Interviewer: The starting design is a 66-residue minibinder against a 4'-phosphopantetheinyl transferase superfamily protein from Entomospira, possibly one domain of it.

Target: MISDVISIGHDICLIDRFEPLLYREAFLKTIFGDEELNQAESRNQYKSQYLAGSWVAKESLSKAFGLGIFDWYLPDAQWLHSQQKGGRMWFFTETCGLNPRGYIVKTSVSYESNLASAVTIVLKS

Starting binder: DETIELPLEYRGHRFRLIIRDTRVRVFRVGEDGEETEVLRFKFPNEPDPEAAREVVRDMLEFNDEV

Co-folded model of the target and the binder:
């Protein structure tokens, strides 16, 4: 069931932005959850793209909820590949500062060349 | 909980870090001594001081704060 759209967020990021920081584990753990990092590691040469996709997804999510990207604990929202779904989807912790309960959150990420782009739509459930 | 204050120099600029539990705030210190908050974020766990400085340098690079 789809209700009225109550907000939208959009962001674009250069994939290469992550290249100098790919192996800075303590830094990456301030942004990405453990499973996001595990999945990114398995992507080999596409690790930067995978992380950029997660980053831009979190940016679009933050904008849709009206928060600055660093106003909440980013690992509380993981953008993870699910074999069952055949794509990436959100996994939120119970303590996520965005407080996503009661909403339907849809995010789409696309890549072109050195760009990652994400759109997030929030609906009242 | 204790608040930890740390200096940081990054690419010739002075910063002051304020760490409380897992939260960090980063201020740029201008030549006149005026401070502007440029970053805030959280660690997964309470960091030790040197680890915190290292991560803040990475965060400053990622956010192009210099």
């Amino acid at each position: 069931m789809i209700s009225d759209v109550i907000s939208i967020g959009h962001d674009i990021c250069l994939i290469d932005r992550f290249e100098p920081l790919l192996y800075r584990e303590a830094f990456l753990k301030t942004i990405f959850g453990d499973e996001e990092l595990n999945q990114a590691e398995s992507r080999n040469q596409y690790k930067s793209q995978y992380l950029a996709g997660s980053w831009v997804a979190k940016e679009s999510l933050s904008k849709a909820f009206g928060l600055g990207i660093f106003d909440w604990y980013l690992p509380d929202a993981q953008w993870l590949h699910s074999q069952q779904k055949g794509g990436r989807m959100w996994f939120f912790t119970e303590t996520c500062g965005l407080n996503p309960r009661g909403y339907i959150v849809k995010t789409s990420v696309s890549y072109e060349s050195n760009l990652a782009s994400a759109v997030t739509i929030v609906l009242k459930s | 909980d204790e608040t930890i204050e740390l200096p940081l120099e990054y690419r010739g600029h002075r910063f002051r870090l304020i760490i409380r539990d897992t939260r960090v705030r980063v201020f740029r210190v201008g030549e006149d001594g005026e401070e502007t908050e440029v970053l805030r974020f959280k660690f997964p766990n309470e960091p030790d001081p040197e680890a915190a400085r290292e991560v803040v340098r990475d965060m400053l690079e990622f956010n192009d704060e210099v």

How does it sit?

Designer: All structures and binding outcomes here are computed, not measured. The binder's helix lays Val55, Met59 and Phe62 against a hydrophobic patch around target Phe27, while Glu54 and Asp58 form salt bridges with target Arg24. Its fourth strand and the following loop, from Phe41 to Pro44, meet target Lys29, Thr30, Phe70 and Tyr73.

Interviewer: With that as the reference, the best design so far, would mutating binder phenylalanine 41 to alanine weaken or strengthen predicted binding?

Designer: Probably neither, so the reference stays. Alanine keeps target Thr30 but loses target Phe70, and the binder's Glu54 salt bridge and some Asp58 packing disappear. New contacts may compensate: binder Leu39 and the Arg40 backbone engage Phe70, and binder Arg23 reaches target Tyr73.

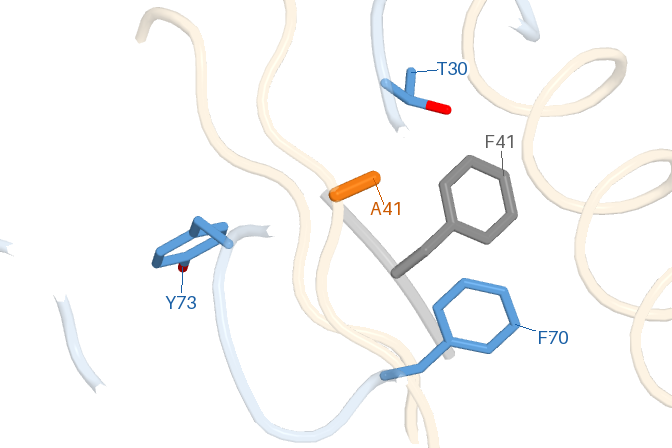
Phenylalanine 41 to alanine near target Thr30, Phe70 and Tyr73, with the old side chain gray, the new one orange and the target blue. Dashes in these pictures mark polar contacts in a single prediction; some don't hold up in repeat predictions, and the text doesn't count them.

Interviewer: How do arginine 40 to tryptophan and methionine 59 to isoleucine together alter recognition?

Designer: Predicted recognition worsens. On the strand, tryptophan adds packing against target Asp71 and Trp72, and in the helix, isoleucine retains target Phe27 and Phe70. But binder Phe43, Glu54 and Asp58 each lose an interaction. Neither mutation can be blamed individually.

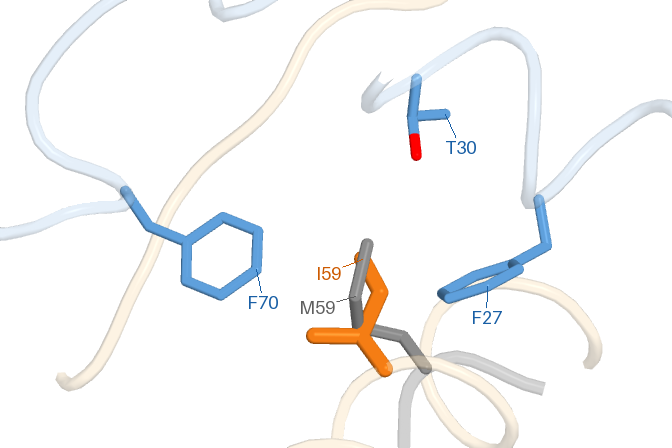
Methionine 59 to isoleucine beside target Phe27, Thr30 and Phe70.

Interviewer: Is pairing valine 55 to alanine with phenylalanine 62 to leucine expected to make the binder stick better?

Designer: No, predicted binding is worse. Both helix side chains shrink. Position 55 loses target Ala26, and position 62 loses target Arg17 and Ile31. Binder Met59 and Asp64 pick up Ile31 and Arg17 respectively, apparently without making up the difference.

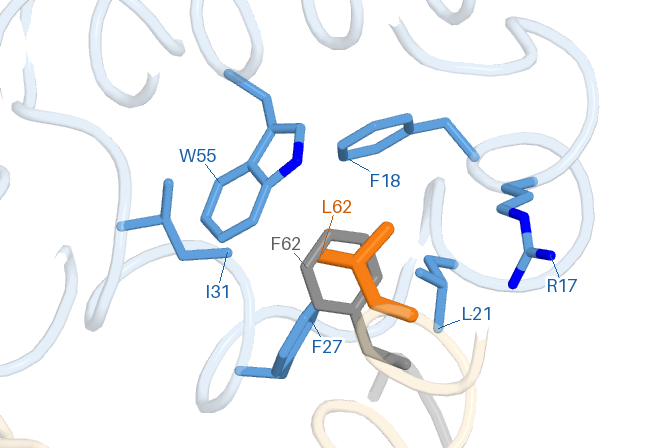
Phenylalanine 62 to leucine among target Arg17, Phe18, Leu21, Phe27, Ile31 and Trp55.

Interviewer: Is the variant with phenylalanine 43 to leucine and phenylalanine 62 to lysine predicted to bind more weakly or more strongly?

Designer: Far more weakly, most likely, and no reliable pose emerges. The loop's Phe43 rested on target Thr30, while Phe62 filled a largely hydrophobic pocket. Burying lysine's charge there could be costly, though this step doesn't separate the mutations.

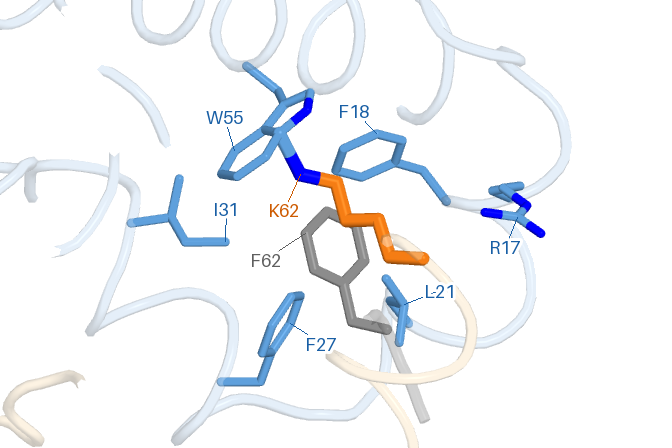
Phenylalanine 62 to lysine, with target Arg17, Phe18, Leu21, Phe27, Ile31 and Trp55.

Interviewer: What does phenylalanine 43 to histidine do to recognition?

Designer: It worsens in the prediction. Phenylalanine leaned on target Thr30, whereas histidine only grazes Thr30 and Ala26. The smaller, more polar ring probably covers that surface less well.

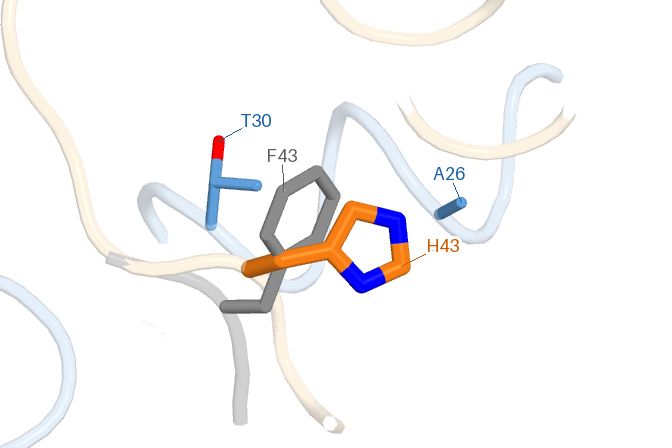
Phenylalanine 43 to histidine near target Ala26 and Thr30.

Interviewer: Does phenylalanine 62 to leucine help on its own?

Designer: No, predicted binding is far worse. The backbone hydrogen bond to target Arg17 survives, but packing against Arg17 and target Ile31 goes, suggesting that leucine underfills the pocket. The contacts don't clearly explain why this fares worse than the pair that included Ala55.

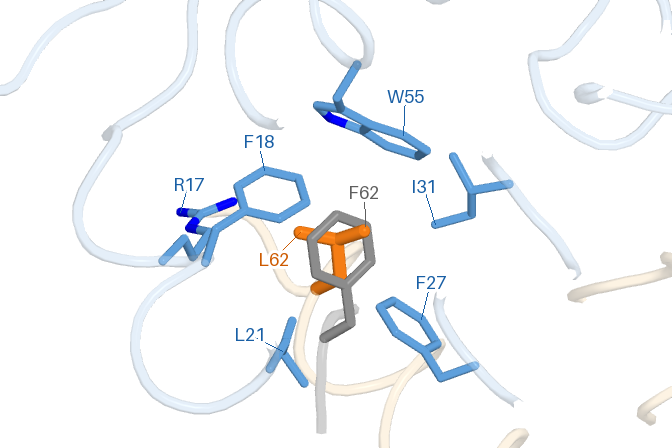
Phenylalanine 62 to leucine amid target Arg17, Phe18, Leu21, Phe27, Ile31 and Trp55.

Interviewer: Is the arginine 40 to alanine variant predicted to bind more weakly or more strongly?

Designer: More strongly, most likely, and it becomes the reference. Arginine only brushed target Phe70 and Asp71, and alanine just brushes Phe70. Dropping a long, little-used side chain may let the strand settle, and binder Leu39 now rests on Phe70. That contact also appeared in steps that brought no gain, so it can't be the whole explanation.

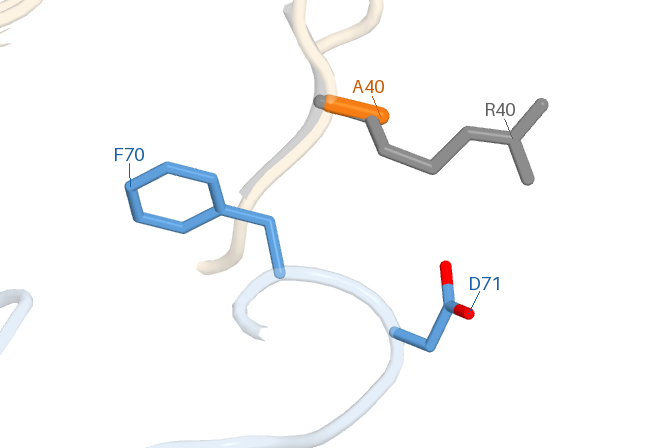
Arginine 40 to alanine near target Phe70 and Asp71.

Interviewer: With Ala40 carried forward, how does valine 55 to alanine affect recognition?

Designer: Predicted recognition worsens. Alanine still meets target Ala26 but no longer reaches target Phe27, and binder Phe62 loses target Ile31. Valine's extra bulk seems to help seat the helix.

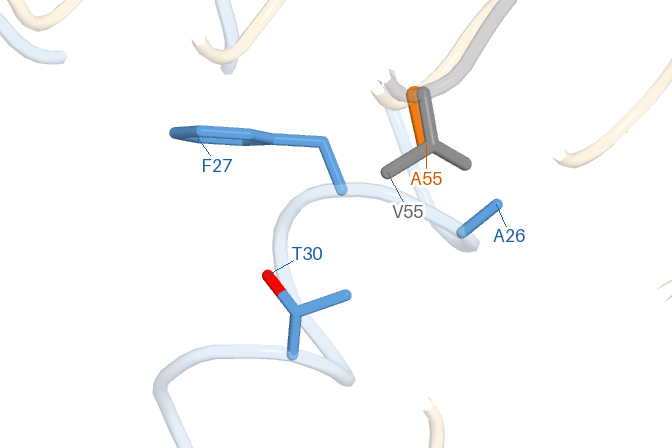
Valine 55 to alanine beside target Ala26, Phe27 and Thr30.

Interviewer: Do leucine 39 to asparagine and glutamate 54 to lysine together improve modelled binding?

Designer: No, the prediction is far worse, with no dependable pose. Asparagine puts a polar group where leucine met target Phe70. Lysine puts a positive charge near target Arg24, which glutamate only grazes in this reference. Either or both could be responsible.

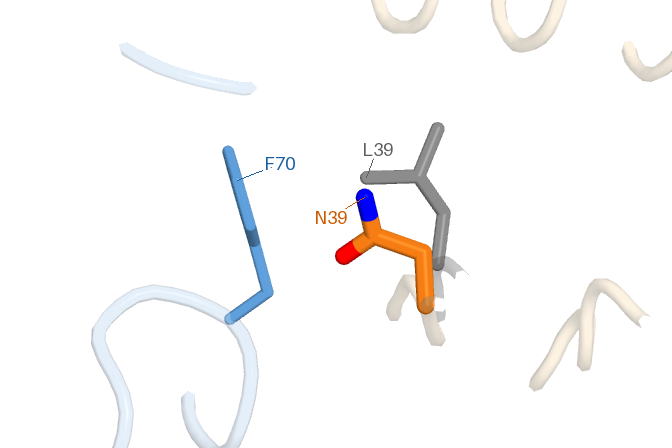
Leucine 39 to asparagine, with target Phe70.

Interviewer: With methionine 59 to aspartate, is computed binding weaker or stronger than the reference's?

Designer: Much weaker, most likely. Methionine spanned target Phe27 and Phe70. Aspartate reaches only Phe27, and binder Phe62 loses target Ile31. A short, charged side chain probably pays heavily for shedding water between those rings.

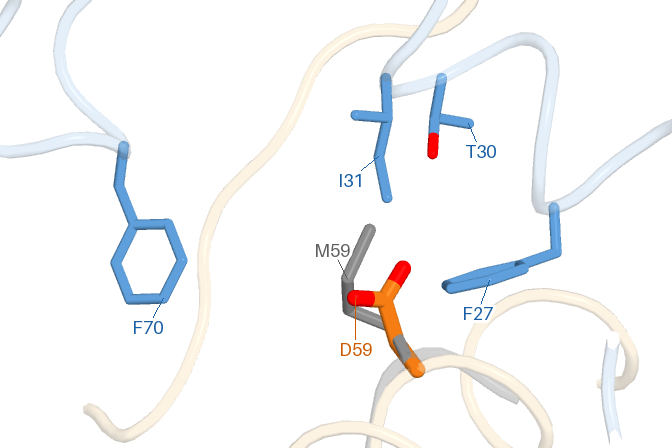
Methionine 59 to aspartate near target Phe27, Thr30, Ile31 and Phe70.

Interviewer: How does proline 44 to valine change recognition?

Designer: It is predicted to worsen greatly. Proline sat against target Lys29, while valine hardly meets Lys29 or target Tyr73. Proline's ring restricts the backbone, so it may also hold the binder's loop in shape.

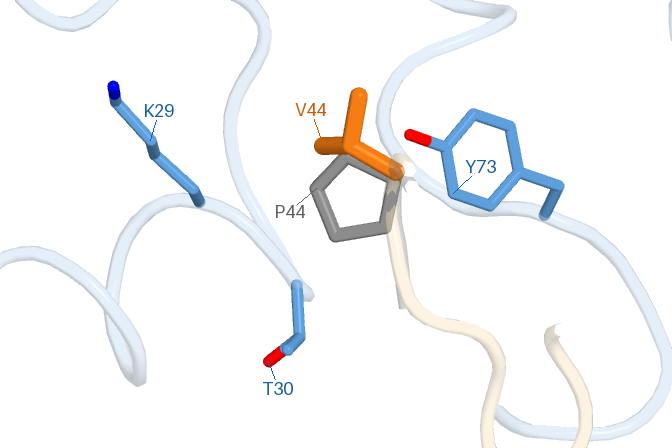
Proline 44 to valine near target Lys29, Thr30 and Tyr73.

Interviewer: Is glutamate 54 to aspartate expected to make it stick better?

Designer: No, predicted binding stays roughly where it was, and the reference keeps glutamate. Both acids make only glancing contact with target Arg24, so shortening the side chain while keeping its charge seems to matter little.

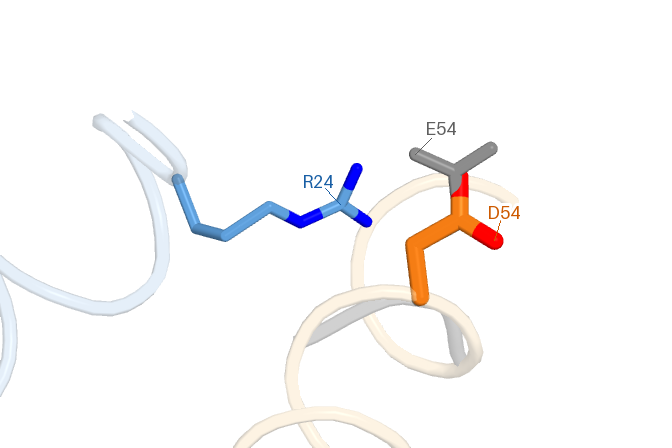
Glutamate 54 to aspartate near target Arg24.

Interviewer: Would proline 44 to phenylalanine weaken or strengthen predicted binding?

Designer: Weaken it greatly, most likely. The ring finds target Tyr73 but gives up target Lys29, and binder Phe62 loses target Ile31. With valine also faring badly, this position seems to need proline's shape rather than just a hydrophobic group.

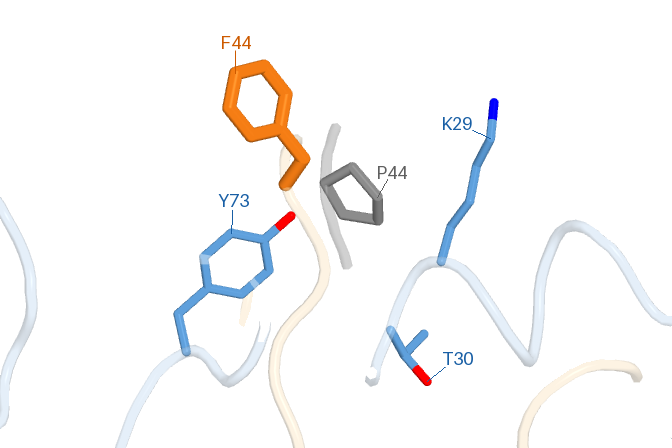
Proline 44 to phenylalanine near target Lys29, Thr30 and Tyr73.

Interviewer: How does aspartate 58 to glutamate alter recognition?

Designer: Predicted recognition is far worse. The salt bridge to target Arg24 and packing on target Phe27 remain, and only the contact with target Leu21 goes. The extra methylene may fit poorly in this part of the helix face, but the contacts alone don't explain so large a drop.

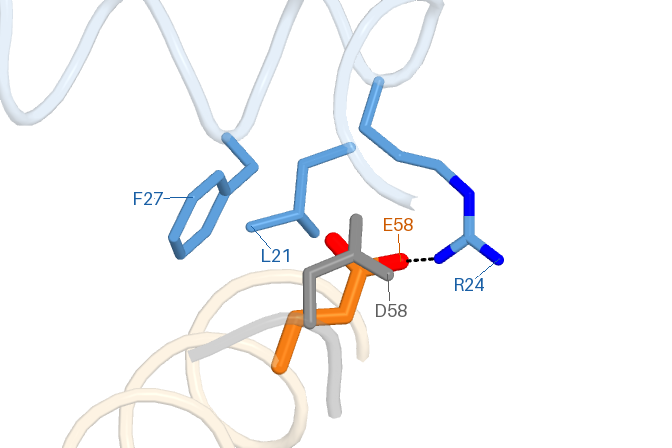
Aspartate 58 to glutamate beside target Leu21, Arg24 and Phe27.

Interviewer: Does glutamate 61 to asparagine with phenylalanine 62 to tyrosine improve modelled binding?

Designer: No, it is predicted to be far worse, and the binder has no convincing placement. Glutamate only skimmed target Pro20 and Leu21. I suspect tyrosine's hydroxyl suits the hydrophobic pocket poorly, but neither mutation is seen alone.

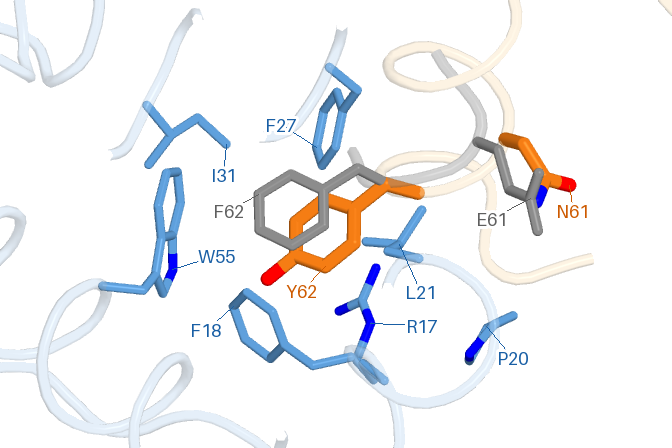
Phenylalanine 62 to tyrosine and glutamate 61 to asparagine, with target Arg17, Phe18, Pro20, Leu21, Phe27, Ile31 and Trp55.

Interviewer: Would phenylalanine 62 to threonine make predicted binding weaker or stronger?

Designer: Far weaker, most likely, again without a trustworthy pose. Small, polar and awkward in helices, threonine probably can't replace a ring nestled against target Phe18, Phe27 and Trp55.

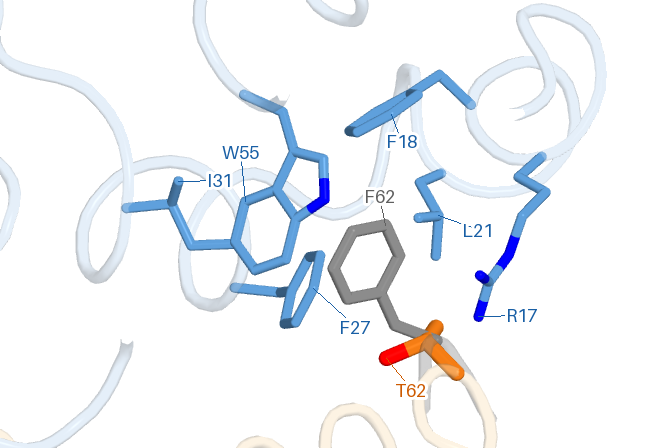
Phenylalanine 62 to threonine, with target Arg17, Phe18, Leu21, Phe27, Ile31 and Trp55.

Interviewer: What do threonine 22 to arginine and lysine 42 to glutamine do to recognition?

Designer: Predicted recognition improves, making this the new reference. Loop position 22 has no lasting target contact either way, and glutamine lies against target Tyr73 as lysine did. Binder Arg23 gains a hydrogen bond to the backbone of target Phe70, and binder Pro44 adds packing on target Thr30. The benefit may therefore be indirect, and neither mutation can claim it alone.

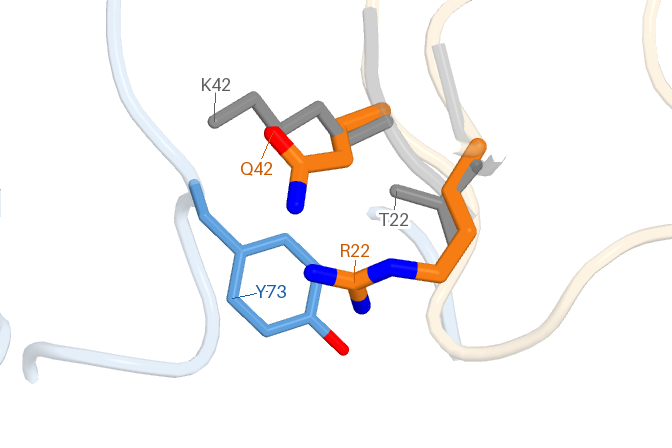
Lysine 42 to glutamine and threonine 22 to arginine, with target Tyr73.

Interviewer: On that reference, is valine 55 to alanine with phenylalanine 62 to proline expected to help binding?

Designer: No, predicted binding is far worse, and no pose is credible. Alanine trims the side chain facing target Ala26. Proline removes the aromatic ring from the pocket and may distort the helix, since it lacks a backbone amide hydrogen. Their shares can't be separated here.

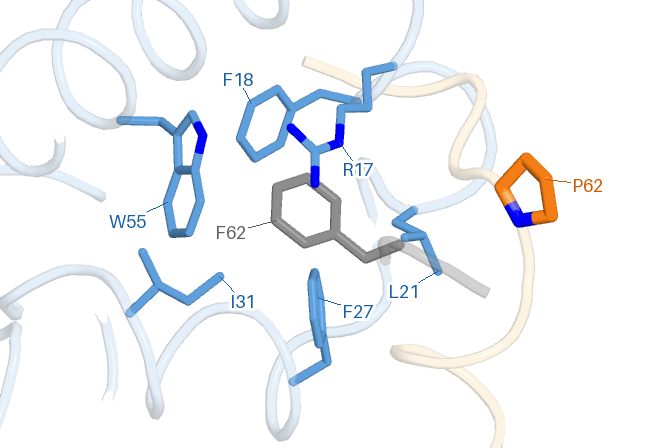
Phenylalanine 62 to proline, laid onto the earlier design's pose, with target Arg17, Phe18, Leu21, Phe27, Ile31 and Trp55.

Interviewer: Which design is best overall?

Designer: The one carrying arginine 40 to alanine, threonine 22 to arginine and lysine 42 to glutamine. It is predicted to bind far better than the start, with a confidently modelled interface.

Final binder: DETIELPLEYRGHRFRLIIRDRRVRVFRVGEDGEETEVLAFQFPNEPDPEAAREVVRDMLEFNDEV

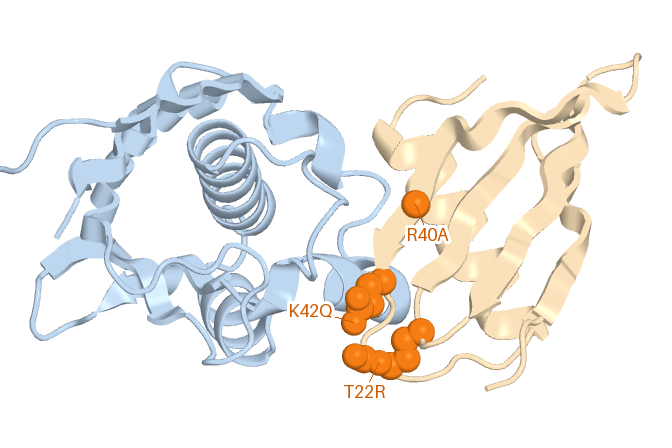
The final complex, with the target pale blue, the binder pale orange and side chains that differ from the start as orange spheres.

Interviewer: So what does this target want from a binder?

Designer: The predictions favor a hydrophobic helix face: phenylalanine at 62 in the pocket lined by target Phe18, Leu21, Phe27, Ile31 and Trp55, methionine at 59 spanning target Phe27 and Phe70, and valine at 55 by target Ala26. Facing target Arg24, they favor aspartate specifically at 58, while either acid serves at 54.

Along the strand and loop, they favor proline at 44 against target Lys29, phenylalanine over histidine at 43, and alanine over arginine at 40. Binder Leu39 and Phe41 cover target Phe70, though Phe41 looks replaceable, and Arg22 with Gln42 is favored as a pair. The predictions argue against shrinking the helix's hydrophobic side chains, burying charged or polar groups among them, lengthening Asp58 or replacing Pro44.